# A minibinder for a bacterial Aha1-like domain

Our target is a bacterial protein containing an Activator of Hsp90 ATPase homologue 1/2-like C-terminal domain. The site we are looking at brings together helices, strands and loops, and it is rich in aromatic side chains.

Here is the target: MFTNAIGAQVRRFEEREHEGVPARVVILERTYLAGMRDIWNAMTSPERLPRWFLPVSGELRQGGRYQLDGNAGGTITRCDPPRALDISWEFSGATSWVTVRLSPEGAGTLLVLEHIAPVGVMEAHWESFGPAATGTGWDLALMGLGLHLKDGRSVDQEEVERWSFSEPGRSFMRASTAAWAEVHIAAGEDRAVAQAMAQRTAAFYMGD

And here is our starting binder, 78 residues long: SKGLSLEEQAELVFQFVAAYFSGIPGAKFNPRGGDFLLRYVVDDPEDRKKVLALFNERVAQSDNEALKDFARRYRESQ

Co-folded model of the target and the binder:
Amino acid sequence: MFTNAIGAQVRRFEEREHEGVPARVVILERTYLAGMRDIWNAMTSPERLPRWFLPVSGELRQGGRYQLDGNAGGTITRCDPPRALDISWEFSGATSWVTVRLSPEGAGTLLVLEHIAPVGVMEAHWESFGPAATGTGWDLALMGLGLHLKDGRSVDQEEVERWSFSEPGRSFMRASTAAWAEVHIAAGEDRAVAQAMAQRTAAFYMGD
Amino acid sequence: SKGLSLEEQAELVFQFVAAYFSGIPGAKFNPRGGDFLLRYVVDDPEDRKKVLALFNERVAQSDNEALKDFARRYRESQ
């Protein structure tokens, strides 16, 4: 059930400008064997989000504000069902941005997620943990979405917790953070530096 | 952490916990992650209780309910 699906995601890391601000961009792509409208509903419905991600409240429309329970909130800056969602990602005075795009891919749907973080904010954290801090979190979220889409059931939080303490869950954390190190290296970071960042991120996720 | 005062170490821990919630989607309370951050930031084990106390003061000054909840749960897990 929680078989390691880490190879299902394609990962990229880019440095580019976002609205005139230098930014670091974590990019995840995954094809789901599910209809585009079903995925859109799973990502935007206050009844479905708690089943695989977090409860959400707010005005869930373009221009409205959303709030994830105990986590980020922000503004929905683009809502183009069933293809495109852009949101700001605001927590504790820091703002980043998330975009999601859905498109047909064979018999399924390609999901592309970007998390866009401005350079110069949280720099000590970046220098310690690198792209895996955010990237592994999205790897976990996209795994949960896939489990939810398979049969519509809620992802059992006690079962996820047991899994995360298990060797398969620890293996997932190591594999995910290592994959983020490789795309960081491909973007130009020194191998030893990128691997140390990823190892610290894995240790953080595993509590080692 | 070398060369950092206890207050500077506590601010760094605060920044890392805040970044955890802002940069990690679906982030939940994780006392093991808190233990790691203290070990990573605070080299001297004798200073860790002092730095944790300063971290709790810093969180109390914030307006962020998720950070306050994390700090409370972390204290209870210790």

The binder meets the site with its first two helices, the central loop between them, and a patch around its fourth helix. At each step we compare a variant with the parent sequence, meaning the best design so far. However plausible they seem, all these structures and binding effects are computed, not measured.

## The central loop and the second helix

We begin with G26→S and F36→N on the binder, and predicted affinity decreases relative to the parent sequence. F36, in the second helix, lies against the target's F129, R200, A203 and F204. Asparagine keeps only A203, adding a hydrogen bond to its backbone. In the loop, serine finds no lasting partner, and the whole binder shifts. Lost aromatic packing is a likely cause, though we cannot separate the two edits.

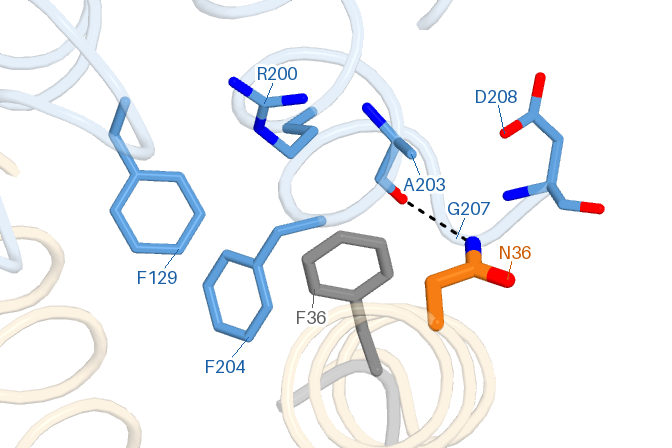
Binder edit F36→N, with the old side chain in gray, the new one in orange, and target residues including F129, A203 and F204 in blue. In every panel, a dashed line is a polar contact in that particular model; some don't hold up in repeat predictions, and the text doesn't count them.

The binder bearing I24→W and F36→I is predicted to stick far worse than the parent sequence. Loop residue I24 normally rests on the target's A133 and Y205. Tryptophan may be too large there, but this variant cannot be placed reliably on the target, so we have no new contacts to interpret.

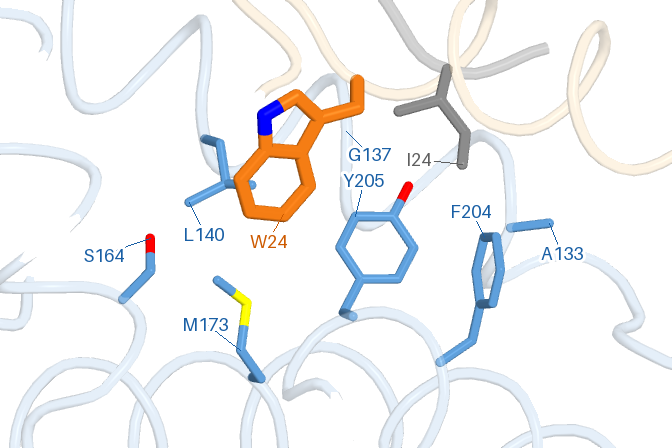
Binder edit I24→W among the target's A133, G137, F204 and Y205.

## The fourth helix

For A66→I, the predicted effect on binding is favorable. Alanine touches the target's G70 and F91, and the longer isoleucine reaches N71 as well. Elsewhere, binder A27 gains a backbone hydrogen bond to that same N71, and binder I24 and P25 add packing, although F36 loses the target's R200. The extra bulk seems to help seat the central loop. We carry I66 forward.

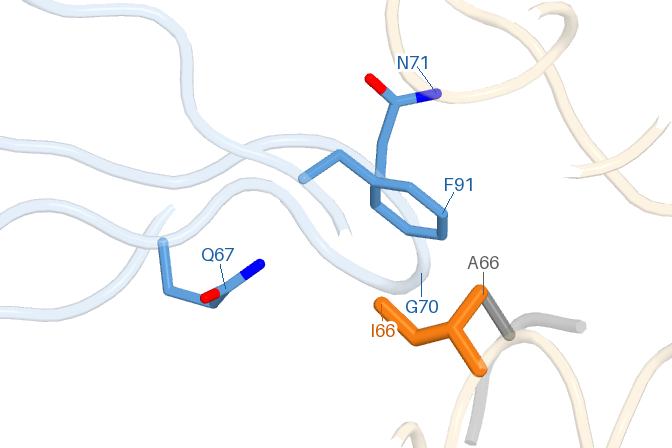
Binder edit A66→I beside the target's Q67, G70, N71 and F91.

Now we put I66→F on the binder, and computed affinity falls sharply. The ring still meets the target's G70 and F91, but the N71 contact goes, along with the loop contacts we just gained. This spot apparently cares about shape, with a branched side chain fitting better than a broad, flat one.

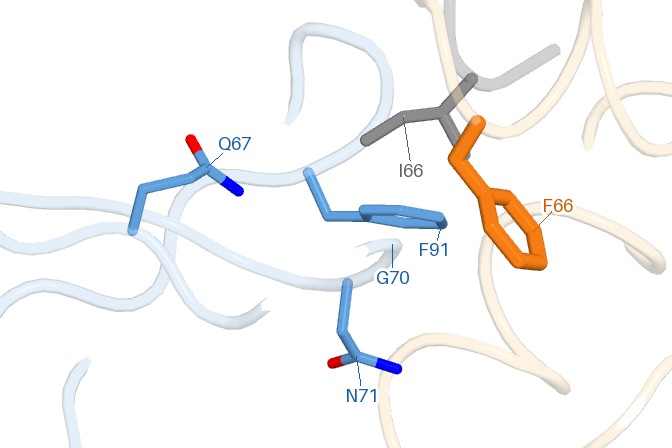
Binder edit I66→F beside the target's Q67, G70, N71 and F91.

## In and around the central loop

With F36→V alone, the binder is expected to hold the target less well than the parent sequence. Valine touches the target's G207 and D208 in place of F129, A203 and F204. It is hydrophobic, but probably too short to bridge those two target rings.

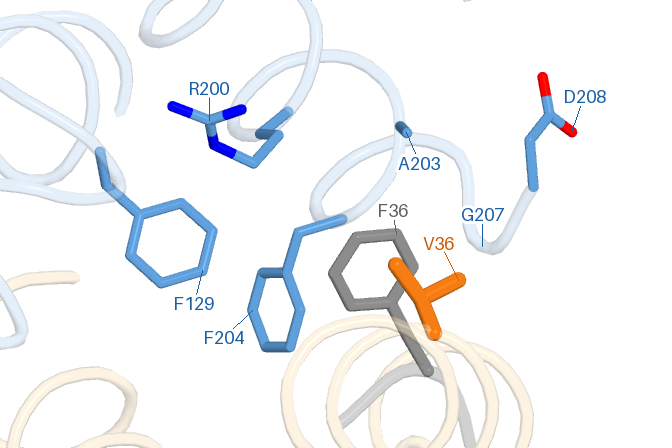
Binder edit F36→V with the target's F129, A203, F204, G207 and D208.

The next step, G26→V, has an unfavorable modelled effect. Glycine only grazes the target, whereas valine settles against its F53 and A141, and some contacts appear elsewhere. But binder G23 loses its backbone hydrogen bond to target T134, and binder I24 and P25 lose some packing. Glycine may allow a loop shape that is worth more than the added contacts.

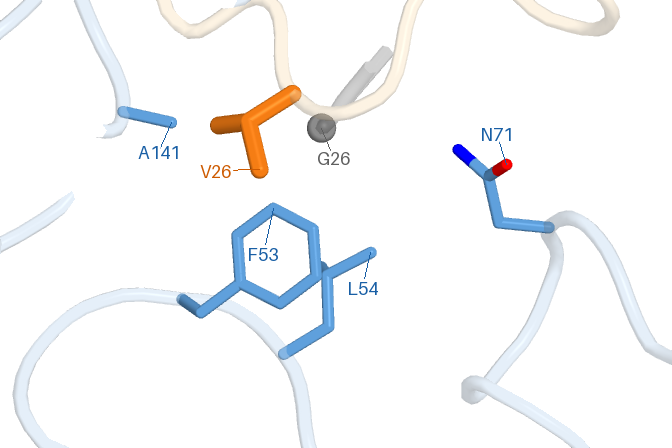
Binder edit G26→V near the target's F53, L54, N71 and A141.

We turn to G23→F, at the end of the first helix, and predicted affinity increases. The backbone hydrogen bond to target T134 stays, while the new ring lies against the target's A117 and M122. Binder K28 also gains a hydrogen bond to target Q157. The likely benefit is that phenylalanine covers nonpolar surface that glycine cannot reach. F23 joins the parent sequence.

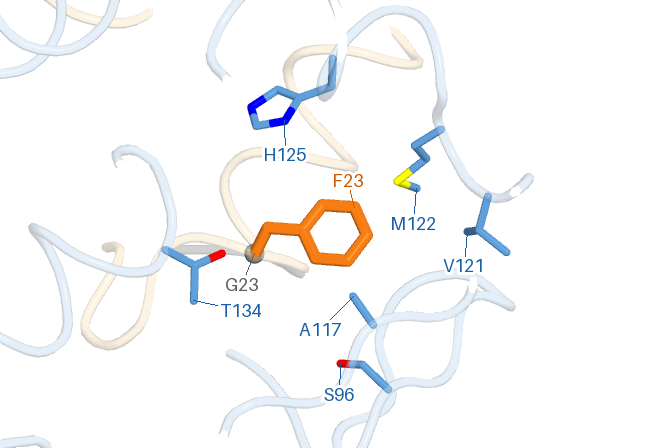
Binder edit G23→F among the target's A117, V121, M122 and T134.

## The faces of the first and second helices

The binder carrying A27→W and F36→Y is modelled to bind far worse than the parent sequence. W27 keeps the backbone hydrogen bond to target N71 and adds contact with L140. Y36 retains the target's F129, A203 and F204 but loses R200. Binder P25 comes away from target T134, and binder K28 trades target Q157 for a salt bridge with D69. A disturbed loop or a poorly accommodated hydroxyl could be responsible, and the contacts do not tell us which.

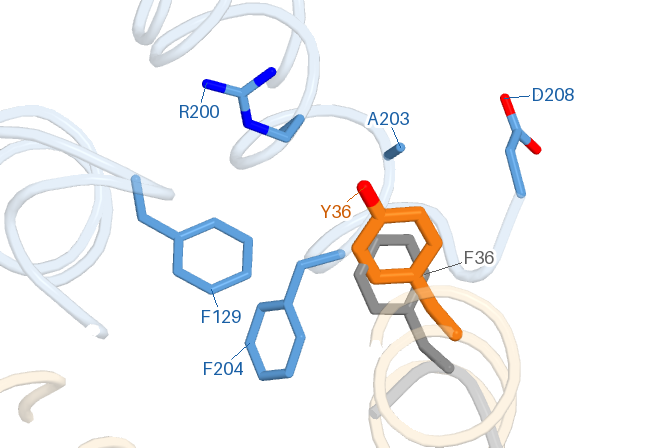
Binder edit F36→Y against the target's F129, R200, A203 and F204.

For Y20→N with R32→Y, the computed effect is unfavorable. In the first helix, N20 still touches target F204 and adds a hydrogen bond to H125. In the second, Y32 keeps target F165 but loses G207. Either edit may be to blame. Remember that a new hydrogen bond need not be a gain, since both partners give up water to form it.

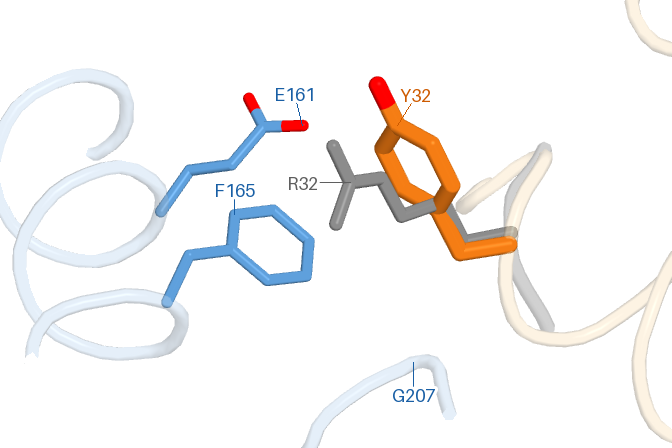
Binder edit R32→Y near the target's E161, F165 and G207.

Next come F16→S and Y40→R, and predicted affinity drops a long way. F16, in the first helix, spreads across the target's A124, H125, S128 and F129, and serine holds none of them steadily. In the second helix, arginine preserves Y40's hydrogen bond to target S128 but loses its packing against S128 and R200. Removing both rings probably leaves too much of this surface uncovered.

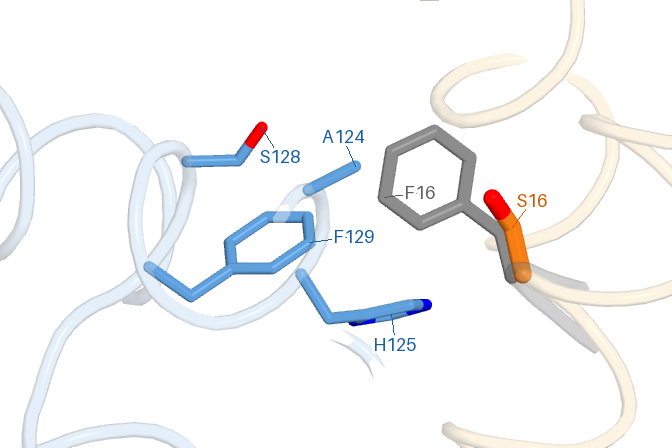
Binder edit F16→S facing the target's A124, H125, S128 and F129.

## Polar side chains in the loops and second helix

The binder bearing K28→R is predicted to stick about as well as the parent sequence. Lysine touches target L54 and hydrogen bonds to Q157. Arginine does both and adds a bond to the backbone of target F53, with no evident benefit. Either long, positive side chain seems to serve, and we keep lysine.

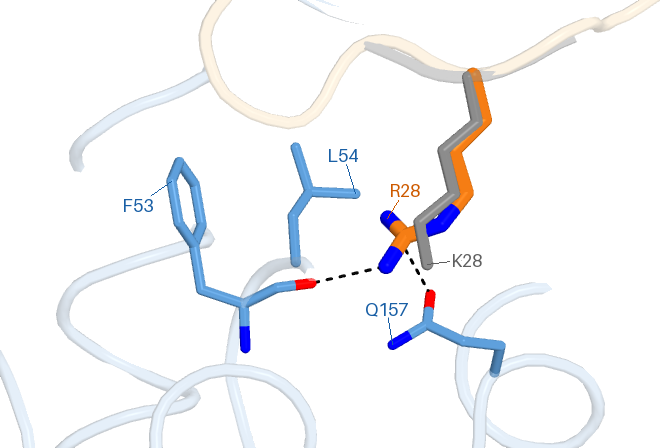
Binder edit K28→R with the target's F53, L54 and Q157.

The expected effect of R32→G on binding is unfavorable. Arginine lies against the target's F165 and G207, while glycine barely brushes G207. We may be paying both for lost packing and for glycine's tendency to loosen a helix.

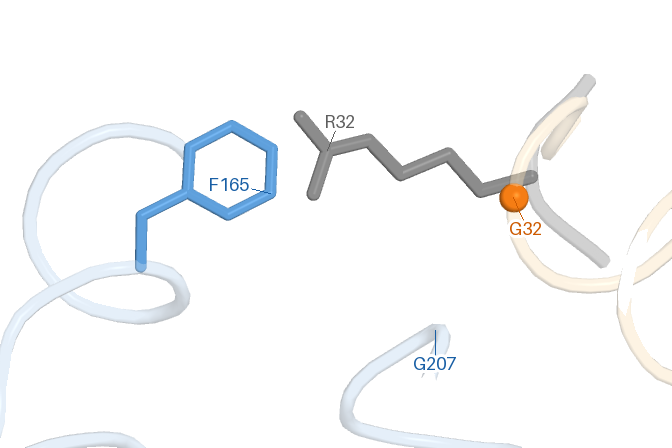
Binder edit R32→G beside the target's F165 and G207.

With N64→I, in the loop before the fourth helix, modelled affinity decreases. Isoleucine keeps asparagine's contact with target F91 and adds S92, so the local contacts do not explain the result. Farther away, binder F16 loses target S128 and binder I24 loses target F204, which may reflect a small change in seating.

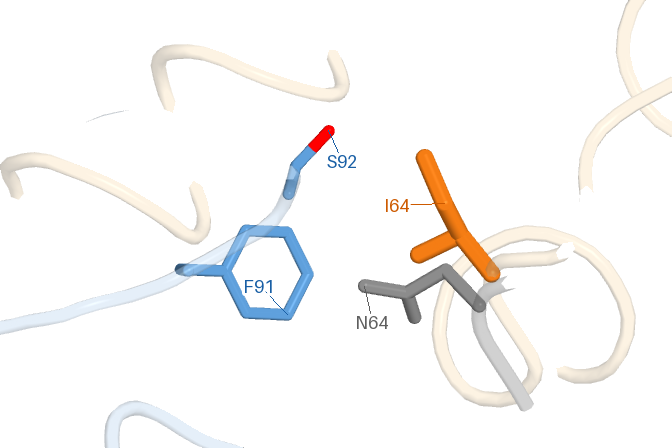
Binder edit N64→I beside the target's F91 and S92.

## Along the first helix and into the second

A binder with L12→Q is expected to hold on about as well as the parent sequence. Both side chains only skim target A124, which probably explains why polarity matters so little here. Leucine stays.

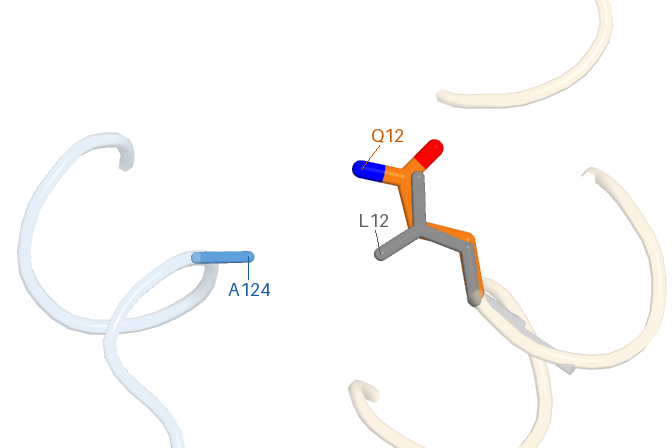
Binder edit L12→Q near the target's A124.

For F16→L, the predicted effect is essentially neutral. Leucine keeps target H125 while giving up A124, S128 and F129. A smaller hydrophobic side chain appears to be enough at this position, though we continue with phenylalanine.

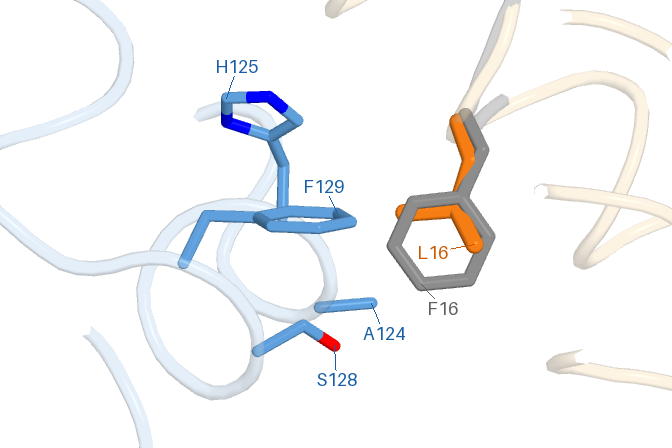
Binder edit F16→L facing the target's A124, H125, S128 and F129.

Now we put S22→A and G33→K on the binder, and computed affinity increases over the parent sequence. A22 keeps the backbone hydrogen bond to target W89 and nestles against F91 and M122. Where G33 hardly reaches target F204, lysine rests on it and hydrogen bonds to the backbones of F204 and Y205. Binder F23 gains target V121, while binder R32 loses target G207. Both new residues also favor helices, so either edit or both could help. We keep the pair.

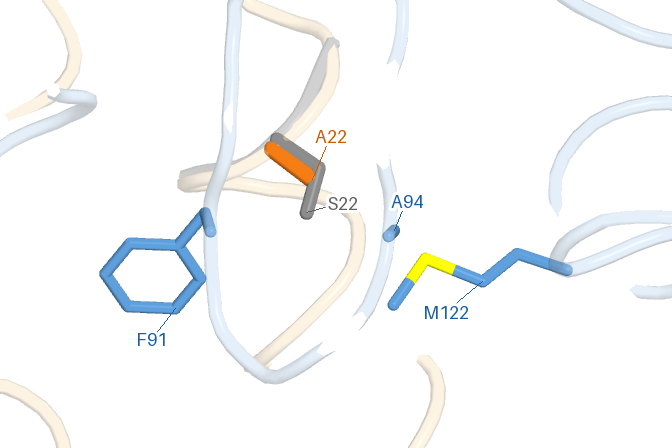
Binder edit S22→A among the target's F91, A94 and M122.

## The whole interface

Our best design combines S22→A, G23→F, G33→K and A66→I. It is predicted to bind far better than the starting binder, and its interface is modelled with confidence.

Here is its sequence: SKGLSLEEQAELVFQFVAAYFAFIPGAKFNPRKGDFLLRYVVDDPEDRKKVLALFNERVAQSDNEILKDFARRYRESQ

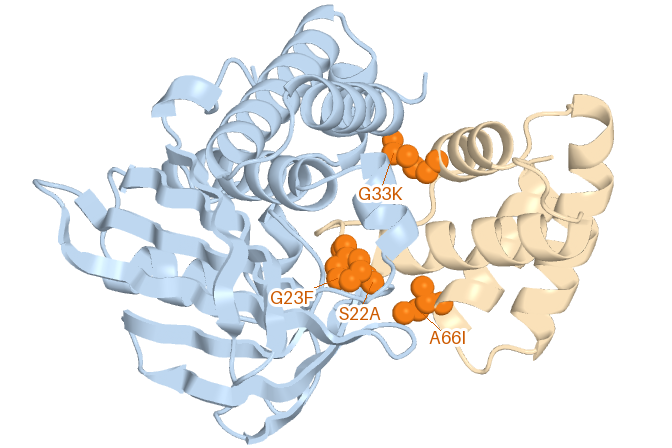
The final complex, with the target in pale blue, the binder in pale orange, and side chains that differ from the start as orange spheres.

So what does this target want? The predictions favor hydrophobic side chains of particular shapes: phenylalanine at binder position 36 against the target's F129 and F204, phenylalanine at 23 over its A117, V121 and M122, and isoleucine at 66 beside its G70, N71 and F91. Position 16 accepts phenylalanine or leucine, and alanine at 22 and lysine at 33 are favored together.

Around these, the predictions favor keeping the binder's central loop with I24, P25 and G26, lysine or arginine at 28, and the backbone hydrogen bonds to the target's N71, W89 and T134. The preferred design also retains its own Y20, R32, Y40 and N64.

They argue against a small side chain at binder position 36, phenylalanine at 66, valine at 26, glycine at 32, isoleucine at 64, and polar replacements at 16 and 40 together. Tryptophan in the central loop is suspect too, although we see it only alongside other edits. Above all, they favor added contacts that leave the central loop's existing hold on the target intact.